Substitutions in a nanobody designed against a PqqD family protein

The target was a PqqD family protein from unclassified Bacteroidota, possibly a single domain of it.

Target sequence: MDKKYVRKKELLSSRMDNEIVMMHPESGKYFALNPVASRIWDLLETPHNLNELIEKLLKEFDVSEETCCKEVSAFLKEMSEKKLVVISEQG

Starting nanobody, numbered sequentially along the chain: QVQLQESGGGLVQAGGSLRLSCAASGRTYRLNLMGWFRQAPGKEREFVAAVFWRSGSTYNADSVKGRFTISRDNAKNTVSLQMNSLKPEDTAVYYCAASSKMFTDLDNFQYWGQGTQVTVSS

Modelled complex:
């Protein structure tokens, strides 16, 4: 709930319209972000908690709140595991 | 919930061309990304090319840039891989793959076809 997410800066990436392909800096492997994921990546240039991300995404995309919460949570977990997003917790 | 069927593999001489096709069926309206992988005997499966399903933007691995072109046909729910200037090193089983995920590791897609053999002879 109070957990804030922020992305790593300065990754090698290619932008197409609303999509991104990036290279992981440690492994050299590539991954692709769809339009929703690309928007989250841009928002995470500054710290955001989950609720802030969901609120912004619901205004911009035609998606249910339940689906948005599930998919954004899964995305953030995966990006954190790959060390592309870091977590800042306040006690 | 997505089924993939490849076609177009076969035997071709070095320097030749071949076109692979992959038909997608099922819940295709949720697809974000489709692509091609290949696996040569004794080697790990490697990424070849991908296309973003809705925008049509493409991305090719360095090893095939300038020789292979991925394209999609939304009306037929298919993706194709045009392979030109083929080399014996391109011999592999080629797999169609698809993903509905927001984030897709280009080494591990969500849905896979059964593969089609491409053999390039000297």
């Amino acid at each position: 709930m109070d957990k804030k997410y922020v992305r790593k800066k300065e990754l090698l990436s290619s932008r197409m319209d609303n999509e991104i392909v990036m290279m992981h800096p440690e492994s050299g492997k590539y991954f692709a972000l769809n339009p929703v994921a690309s928007r989250i990546w841009d928002l995470l240039e500054t710290p955001h908690n989950l609720n802030e991300l969901i609120e912004k995404l619901l205004k911009e995309f035609d998606v249910s709140e339940e689906t948005c919460c599930k998919e954004v949570s899964a995305f953030l977990k995966e990006m954190s595991e790959k060390k592309l997003v870091v977590i800042s917790e306040q006690g | 919930q997505v089924q993939l069927q490849e076609s177009g593999g076969g035997l071709v001489q070095a320097g030749g061309s071949l076109r692979l096709s992959c038909a997608a069926s099922g819940r295709t309206y949720r697809l974000n990304l489709m692509g091609w992988f290949r696996q040569a005997p004794g080697k790990e499966r490697e990424f070849v090319a991908a296309v973003f399903w809705r925008s049509g933007s493409t991305y090719n691995a360095d090893s095939v840039k300038g020789r292979f072109t991925i394209s999609r046909d939304n009306a037929k729910n298919t993706v194709s891989l045009q392979m030109n200037s083929l080399k014996p090193e391109d011999t592999a089983v080629y797999y169609c793959a698809a993903s509905s995920k927001m984030f897709t590791d280009l080494d591990n897609f969500q849905y896979w076809g059964q593969g089609t053999q491409v053999t390039v002879s000297s």

All structures and binding effects described here were computed, and none is an experimental measurement.

The first trial changed the binder's serine 55 to threonine, in CDR2, and came out behind in the prediction. Ser55 had made a hydrogen bond to target Glu19, on a strand. Threonine kept that bond and added packing against the same glutamate, so the contacts did not explain the setback.

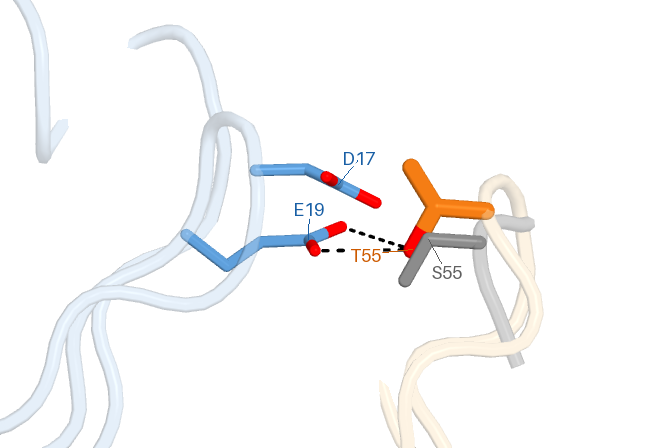
Serine 55 to threonine beside target Asp17 and Glu19, with the old side chain gray, the new one orange and target residues blue. Here and below, any dashes link polar atoms that lie close in one sampled model; the text counts only contacts that most of the models share.

Asparagine 32 to glutamate, in CDR1, was predicted to boost binding. The asparagine had simply rested against target Asn34, a loop residue, whereas the glutamate also hydrogen bonded to it. A carboxylate is a good acceptor for an amide, which probably accounted for the gain. Elsewhere, binder Ser57 picked up a hydrogen bond to target Glu19, and binder Met102 lost touch with target Phe75. This design became the parent sequence.

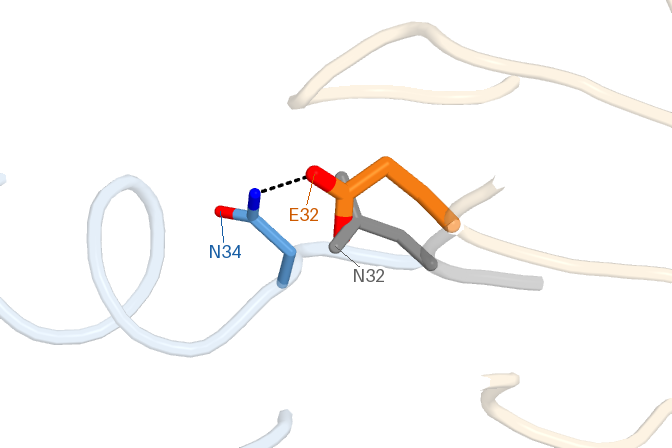
Asparagine 32 to glutamate, with target Asn34.

Tyrosine 59 to threonine in CDR2, together with phenylalanine 103 to proline in CDR3, ranked better. Threonine lay against target Val21, as tyrosine had. Phe103 had occupied a largely hydrophobic site between target Phe31 and Leu33 on a strand and Phe75, Glu78, Met79 and Lys82 on a helix. Proline reached all of these except Leu33, which binder Met102 now touched. Binder Lys101 lost its salt bridge to target Glu78, and binder Phe52 traded target Val21 for Asn34. Proline may have stiffened the loop usefully, but this trial could not apportion the credit. Both substitutions were carried forward.

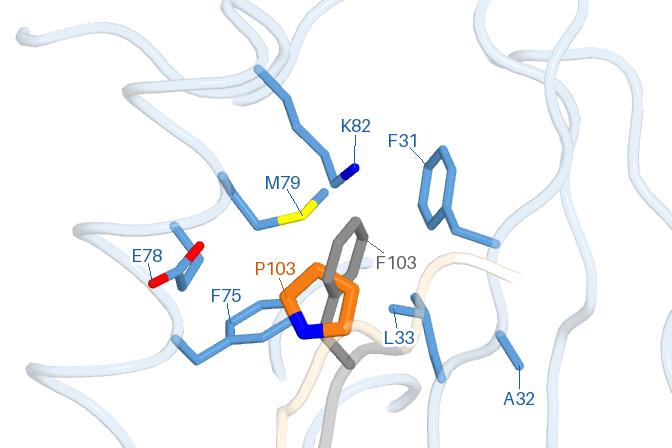
Phenylalanine 103 to proline among target Phe31, Leu33, Phe75, Glu78, Met79 and Lys82.

Pairing serine 55 to tryptophan with aspartate 107 to glycine was predicted to diminish binding sharply. No reliable pose emerged, so the new contacts were unknown. In the parent sequence, Ser55 bonded to target Glu19, and Asp107 in CDR3 formed a salt bridge with target Lys29. Losing polar anchors in two loops at once could have been the cause.

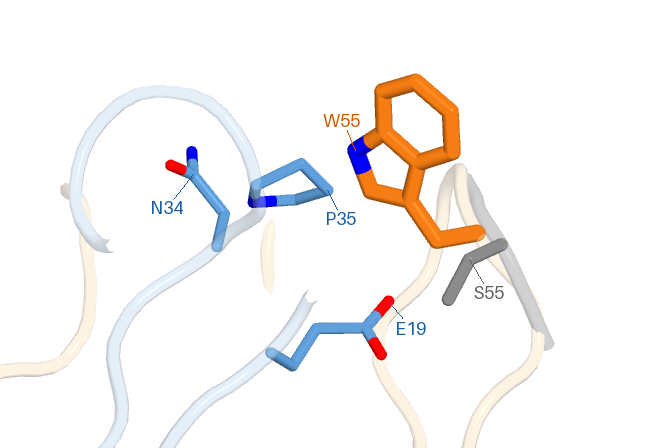
Serine 55 to tryptophan, laid onto the earlier design's pose, near target Glu19, Asn34 and Pro35.

Phenylalanine 52 to methionine with proline 103 to asparagine ranked far worse, and this variant could not be placed with confidence either. Phe52, in CDR2, had covered target Met16, Glu19, Ala32 and Asn34, while Pro103 sat between the target's strand and helix. Exchanging a flat ring for a flexible chain, or putting an amide into a greasy site, might each have been costly.

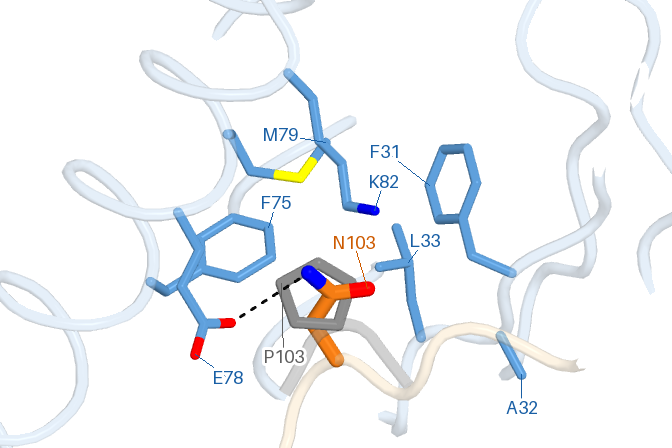
Proline 103 to asparagine, with target Phe31, Leu33, Phe75, Glu78, Met79 and Lys82.

The next trial combined serine 57 to aspartate, threonine 59 to alanine and threonine 104 to proline, and fell far behind in the prediction. Without a trustworthy pose, only the old contacts offered clues. Aspartate would bring a negative charge toward target Glu19, Ser57's partner, and alanine would offer less surface to target Val21. Thr104, in CDR3, had paired its backbone with that of target Ala32, and proline, which has no amide hydrogen, is poorly suited to such pairing. Any of these could have contributed.

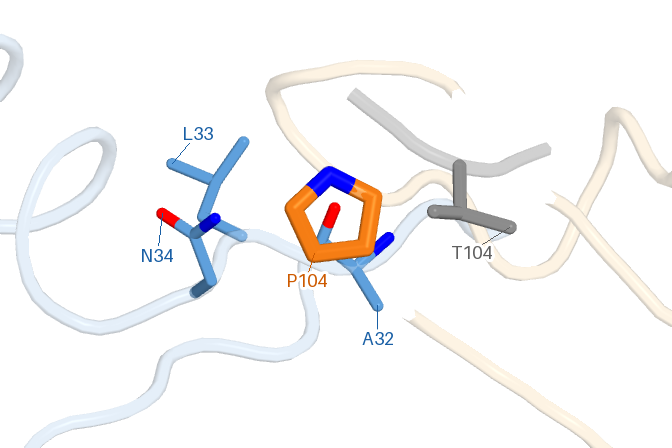
Threonine 104 to proline, laid onto the earlier design's pose, beside target Ala32, Leu33 and Asn34.

With serine 57 to methionine alone, the design was expected to be a much weaker binder. Methionine packed against target Met16 and Glu19 but gave up the serine's hydrogen bond to Glu19, and binder Phe52 lost its contact with Met16. The position appeared to need a hydrogen bond donor more than extra hydrophobic surface.

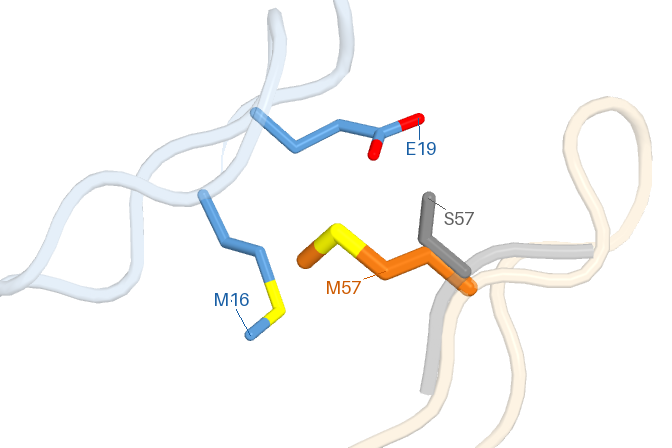
Serine 57 to methionine, with target Met16 and Glu19.

Serine 55 to tryptophan, this time by itself, ranked worse. The indole lay against target Asn34, Pro35 and Val36, and the hydrogen bond to Glu19 disappeared. The new packing apparently did not compensate. The penalty was milder than when aspartate 107 to glycine accompanied it, suggesting that Asp107, with its salt bridge to target Lys29, mattered too.

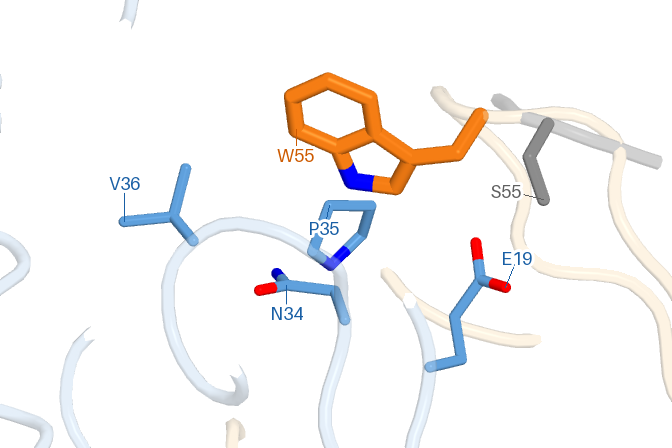
Serine 55 to tryptophan among target Glu19, Asn34, Pro35 and Val36.

A large loss of binding was predicted for threonine 104 to aspartate, which yielded no dependable pose. Threonine's contact with target Ala32 had run through the backbone, which aspartate could in principle preserve. However, β-branched threonine favors an extended conformation, while aspartate and proline both make poor strand residues, so local backbone shape may have been what counted.

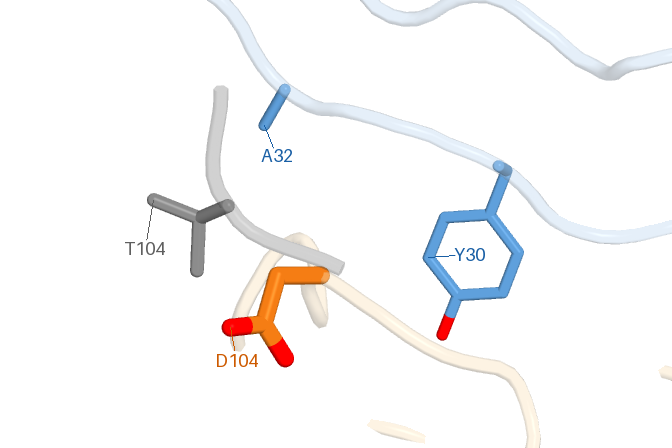
Threonine 104 to aspartate near target Tyr30 and Ala32.

Lysine 101 to arginine in CDR3, made along with a return of proline 103 to phenylalanine, came out behind in the prediction. Neither lysine nor arginine held a steady contact with the target. Phenylalanine regained target Leu33, binder Met102 made a backbone hydrogen bond to target Asn34, and binder Phe52 returned to target Val21. These gains came at the expense of other packing, including that of Met102 on target Leu33, and the contacts gave no clear reason for the result.

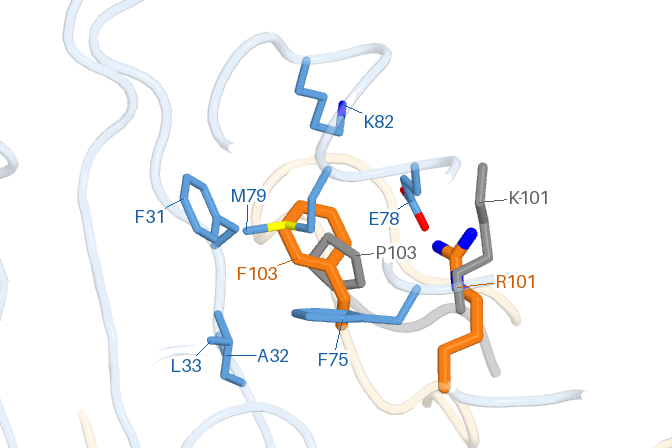
Proline 103 to phenylalanine and lysine 101 to arginine, with target Phe31, Leu33, Phe75, Glu78, Met79 and Lys82.

On its own, lysine 101 to arginine left predicted binding about the same, and the parent sequence was retained. Again neither side chain engaged the target consistently. This pointed to Phe103 as the likely liability in the preceding pair, even though it touched more of the target than proline did.

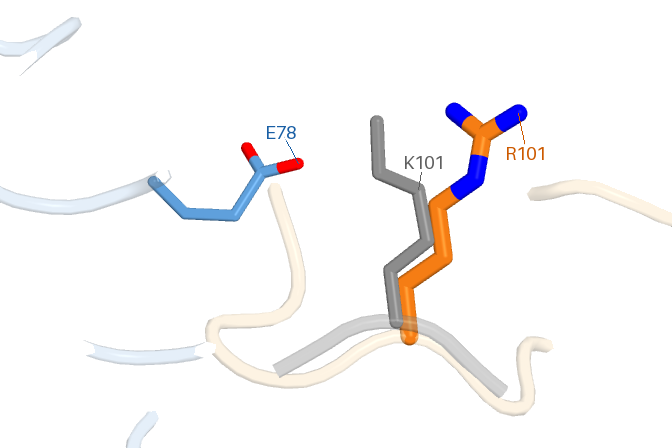
Lysine 101 to arginine near target Glu78.

Serine 55 to arginine was predicted to diminish binding. A positive charge might seem a natural match for target Glu19, but arginine only packed against Glu19 and Pro35, forming no salt bridge and losing the serine's hydrogen bond. Since threonine and tryptophan had also fallen behind, the position seemed to prefer a very small polar residue.

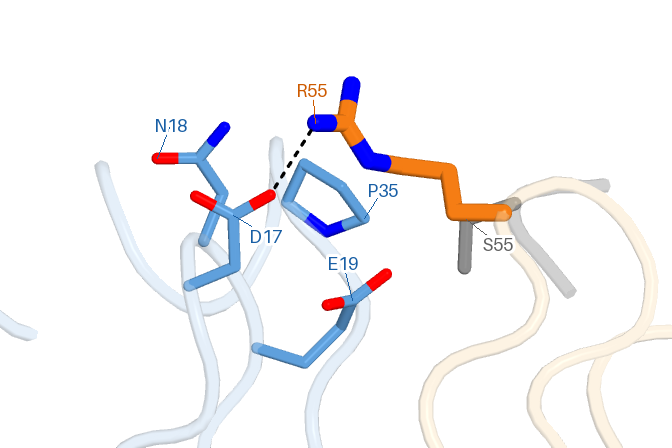
Serine 55 to arginine, with target Asp17, Asn18, Glu19 and Pro35.

Changing the binder's leucine 33 to asparagine, in CDR1, and proline 103 to threonine gave a design that ranked far worse. The leucine had rested on target Ala32, and asparagine found no stable contact. Threonine reached target Leu33 but lost Phe75 and Lys82, and binder Ser57 no longer bonded to target Glu19. Both substitutions put polar groups where hydrocarbon had been, so either may have been responsible.

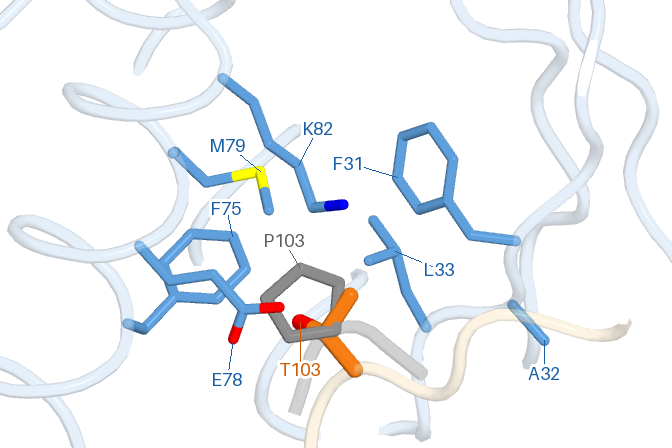
Proline 103 to threonine among target Phe31, Leu33, Phe75, Glu78, Met79 and Lys82.

The binder's leucine 33 to tyrosine, as a single substitution, also came out far behind in the prediction. Tyrosine still touched target Ala32, but binder Phe52 lost target Met16. The larger ring may have disturbed the neighboring CDR2, although so small a shift in contacts hardly explained so large a drop.

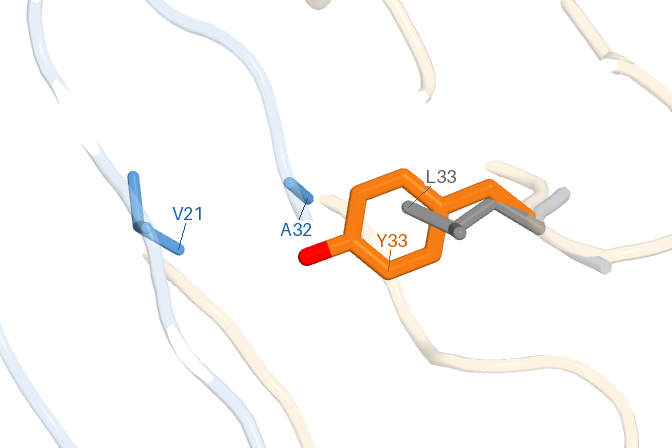
Binder leucine 33 to tyrosine, with target Val21 and Ala32.

Methionine 34 to alanine, serine 57 to asparagine and proline 103 to isoleucine together came out ahead in the prediction. Binder position 34, in CDR1, had no steady contact with the target before or after. Asn57 kept the hydrogen bond to target Glu19, added one to the backbone of Met16 and packed against that residue, a good use of an amide that can both donate and accept. Ile103 concentrated on the helix, touching target Phe75, Glu78 and Met79 while releasing Phe31 and Lys82. Binder Met102 also formed its backbone bond with target Asn34. No single substitution could be credited, and all three entered the parent sequence.

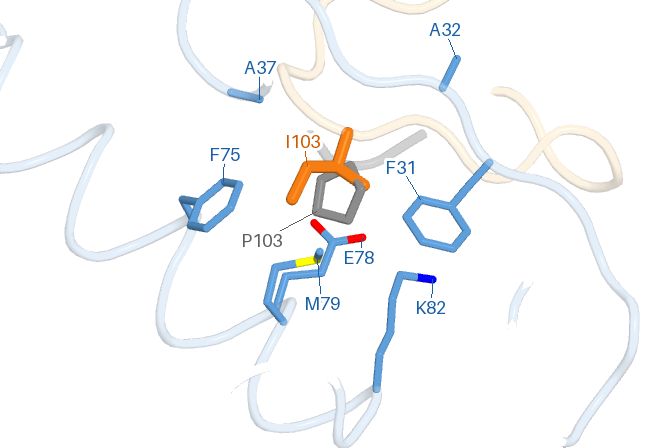
Proline 103 to isoleucine, with target Phe31, Ala32, Ala37, Phe75, Glu78, Met79 and Lys82.

A variant carrying leucine 33 to valine, asparagine 57 to histidine and isoleucine 103 to leucine was expected to be a weaker binder. Valine, like the leucine before it, only grazed target Ala32. His57 preserved the asparagine's interactions and added a hydrogen bond to target Asp17, in a loop. Leu103 gained target Phe31, Leu33 and Lys82 while losing Glu78. The contacts looked richer, and they left the outcome unexplained.

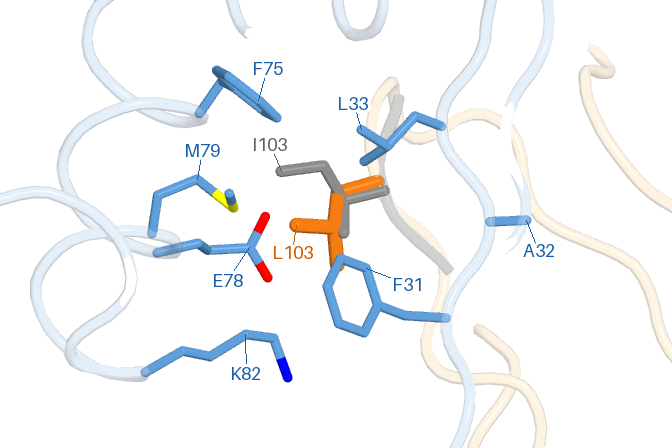
Isoleucine 103 to leucine among target Phe31, Leu33, Phe75, Glu78, Met79 and Lys82.

Aspartate 105 to glycine with leucine 106 to isoleucine, both in CDR3, ranked far worse. Asp105 had formed a salt bridge with target Lys82, though it also lay near the like charge of Glu78. Glycine removed both interactions and merely brushed target Tyr30 and Phe31. Ile106 kept the backbone hydrogen bond to Tyr30 but lost leucine's packing on those two aromatic residues. The missing salt bridge, the missing packing and a more flexible loop were all plausible causes.

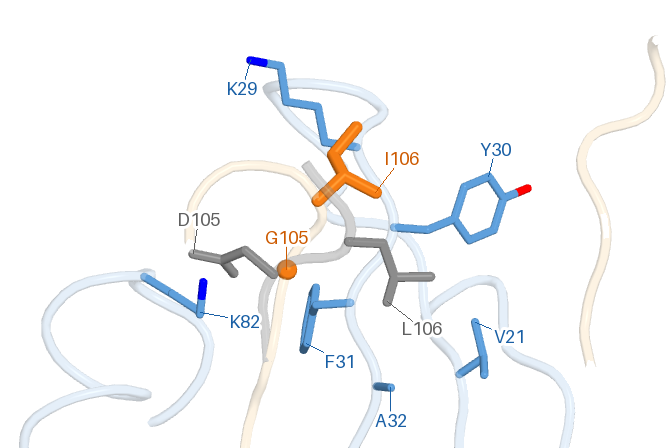
Leucine 106 to isoleucine and aspartate 105 to glycine, with target Val21, Lys29, Tyr30, Phe31, Ala32 and Lys82.

Leucine 106 to histidine was predicted to diminish binding greatly. Histidine scarcely reached target Tyr30, losing both the backbone bond and the packing on Tyr30 and Phe31. New contacts from binder Leu33 to target Ala32 and binder Asp105 to target Phe31 did not rescue it. Taken with the isoleucine variant, this suggested that leucine's shape mattered as well as its hydrophobicity.

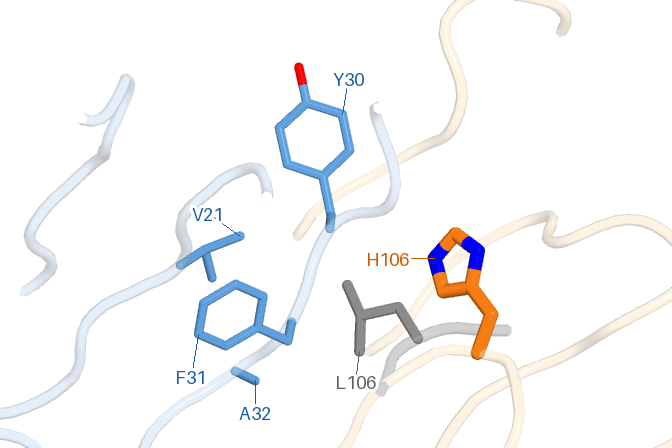
Leucine 106 to histidine beside target Val21, Tyr30, Phe31 and Ala32.

The best design overall carried asparagine 32 to glutamate, methionine 34 to alanine, serine 57 to asparagine, tyrosine 59 to threonine and phenylalanine 103 to isoleucine. It ranked far better than the starting nanobody, and its interface was predicted with confidence.

Final sequence: QVQLQESGGGLVQAGGSLRLSCAASGRTYRLELAGWFRQAPGKEREFVAAVFWRSGNTTNADSVKGRFTISRDNAKNTVSLQMNSLKPEDTAVYYCAASSKMITDLDNFQYWGQGTQVTVSS

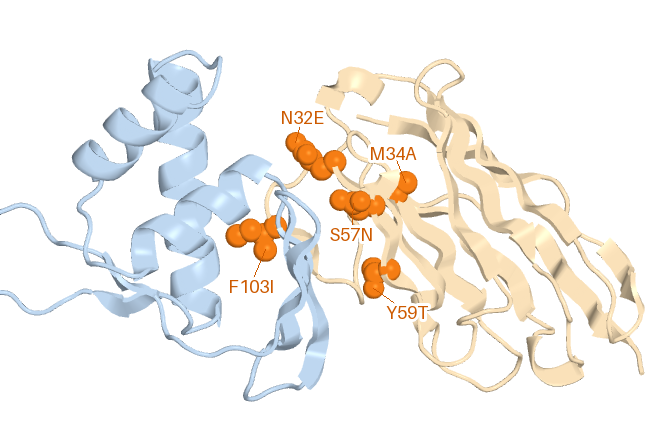
The whole final complex, with the target pale blue, the binder pale orange and side chains that differ from the start as orange spheres.

The predictions favored a CDR3 that ran along the target's strand, with the backbones of binder Met102, Thr104 and Leu106 bonded to target Asn34, Ala32 and Tyr30. Hydrophobic side chains secured it: Met102 against target Val36, Ala37 and Phe75, a compact nonpolar residue at 103 against target Phe75 and Met79, and leucine at 106 against target Tyr30 and Phe31. Binder Asp105 and Asp107 paired with target Lys82 and Lys29. Binder Lys101 met target Glu78 in the final model, though arginine had been tolerated there earlier.

In the other loops, the predictions favored glutamate at binder position 32 for target Asn34, the Phe52 ring over target Met16 and Val21, and small neutral donors, Ser55 and Asn57, facing target Glu19. They argued against enlarging position 55, putting methionine at 57 or tyrosine at 33, and replacing Thr104 or Leu106. Polar residues at 103 and the loss of either CDR3 aspartate also looked unfavorable, though these were tested only alongside other substitutions.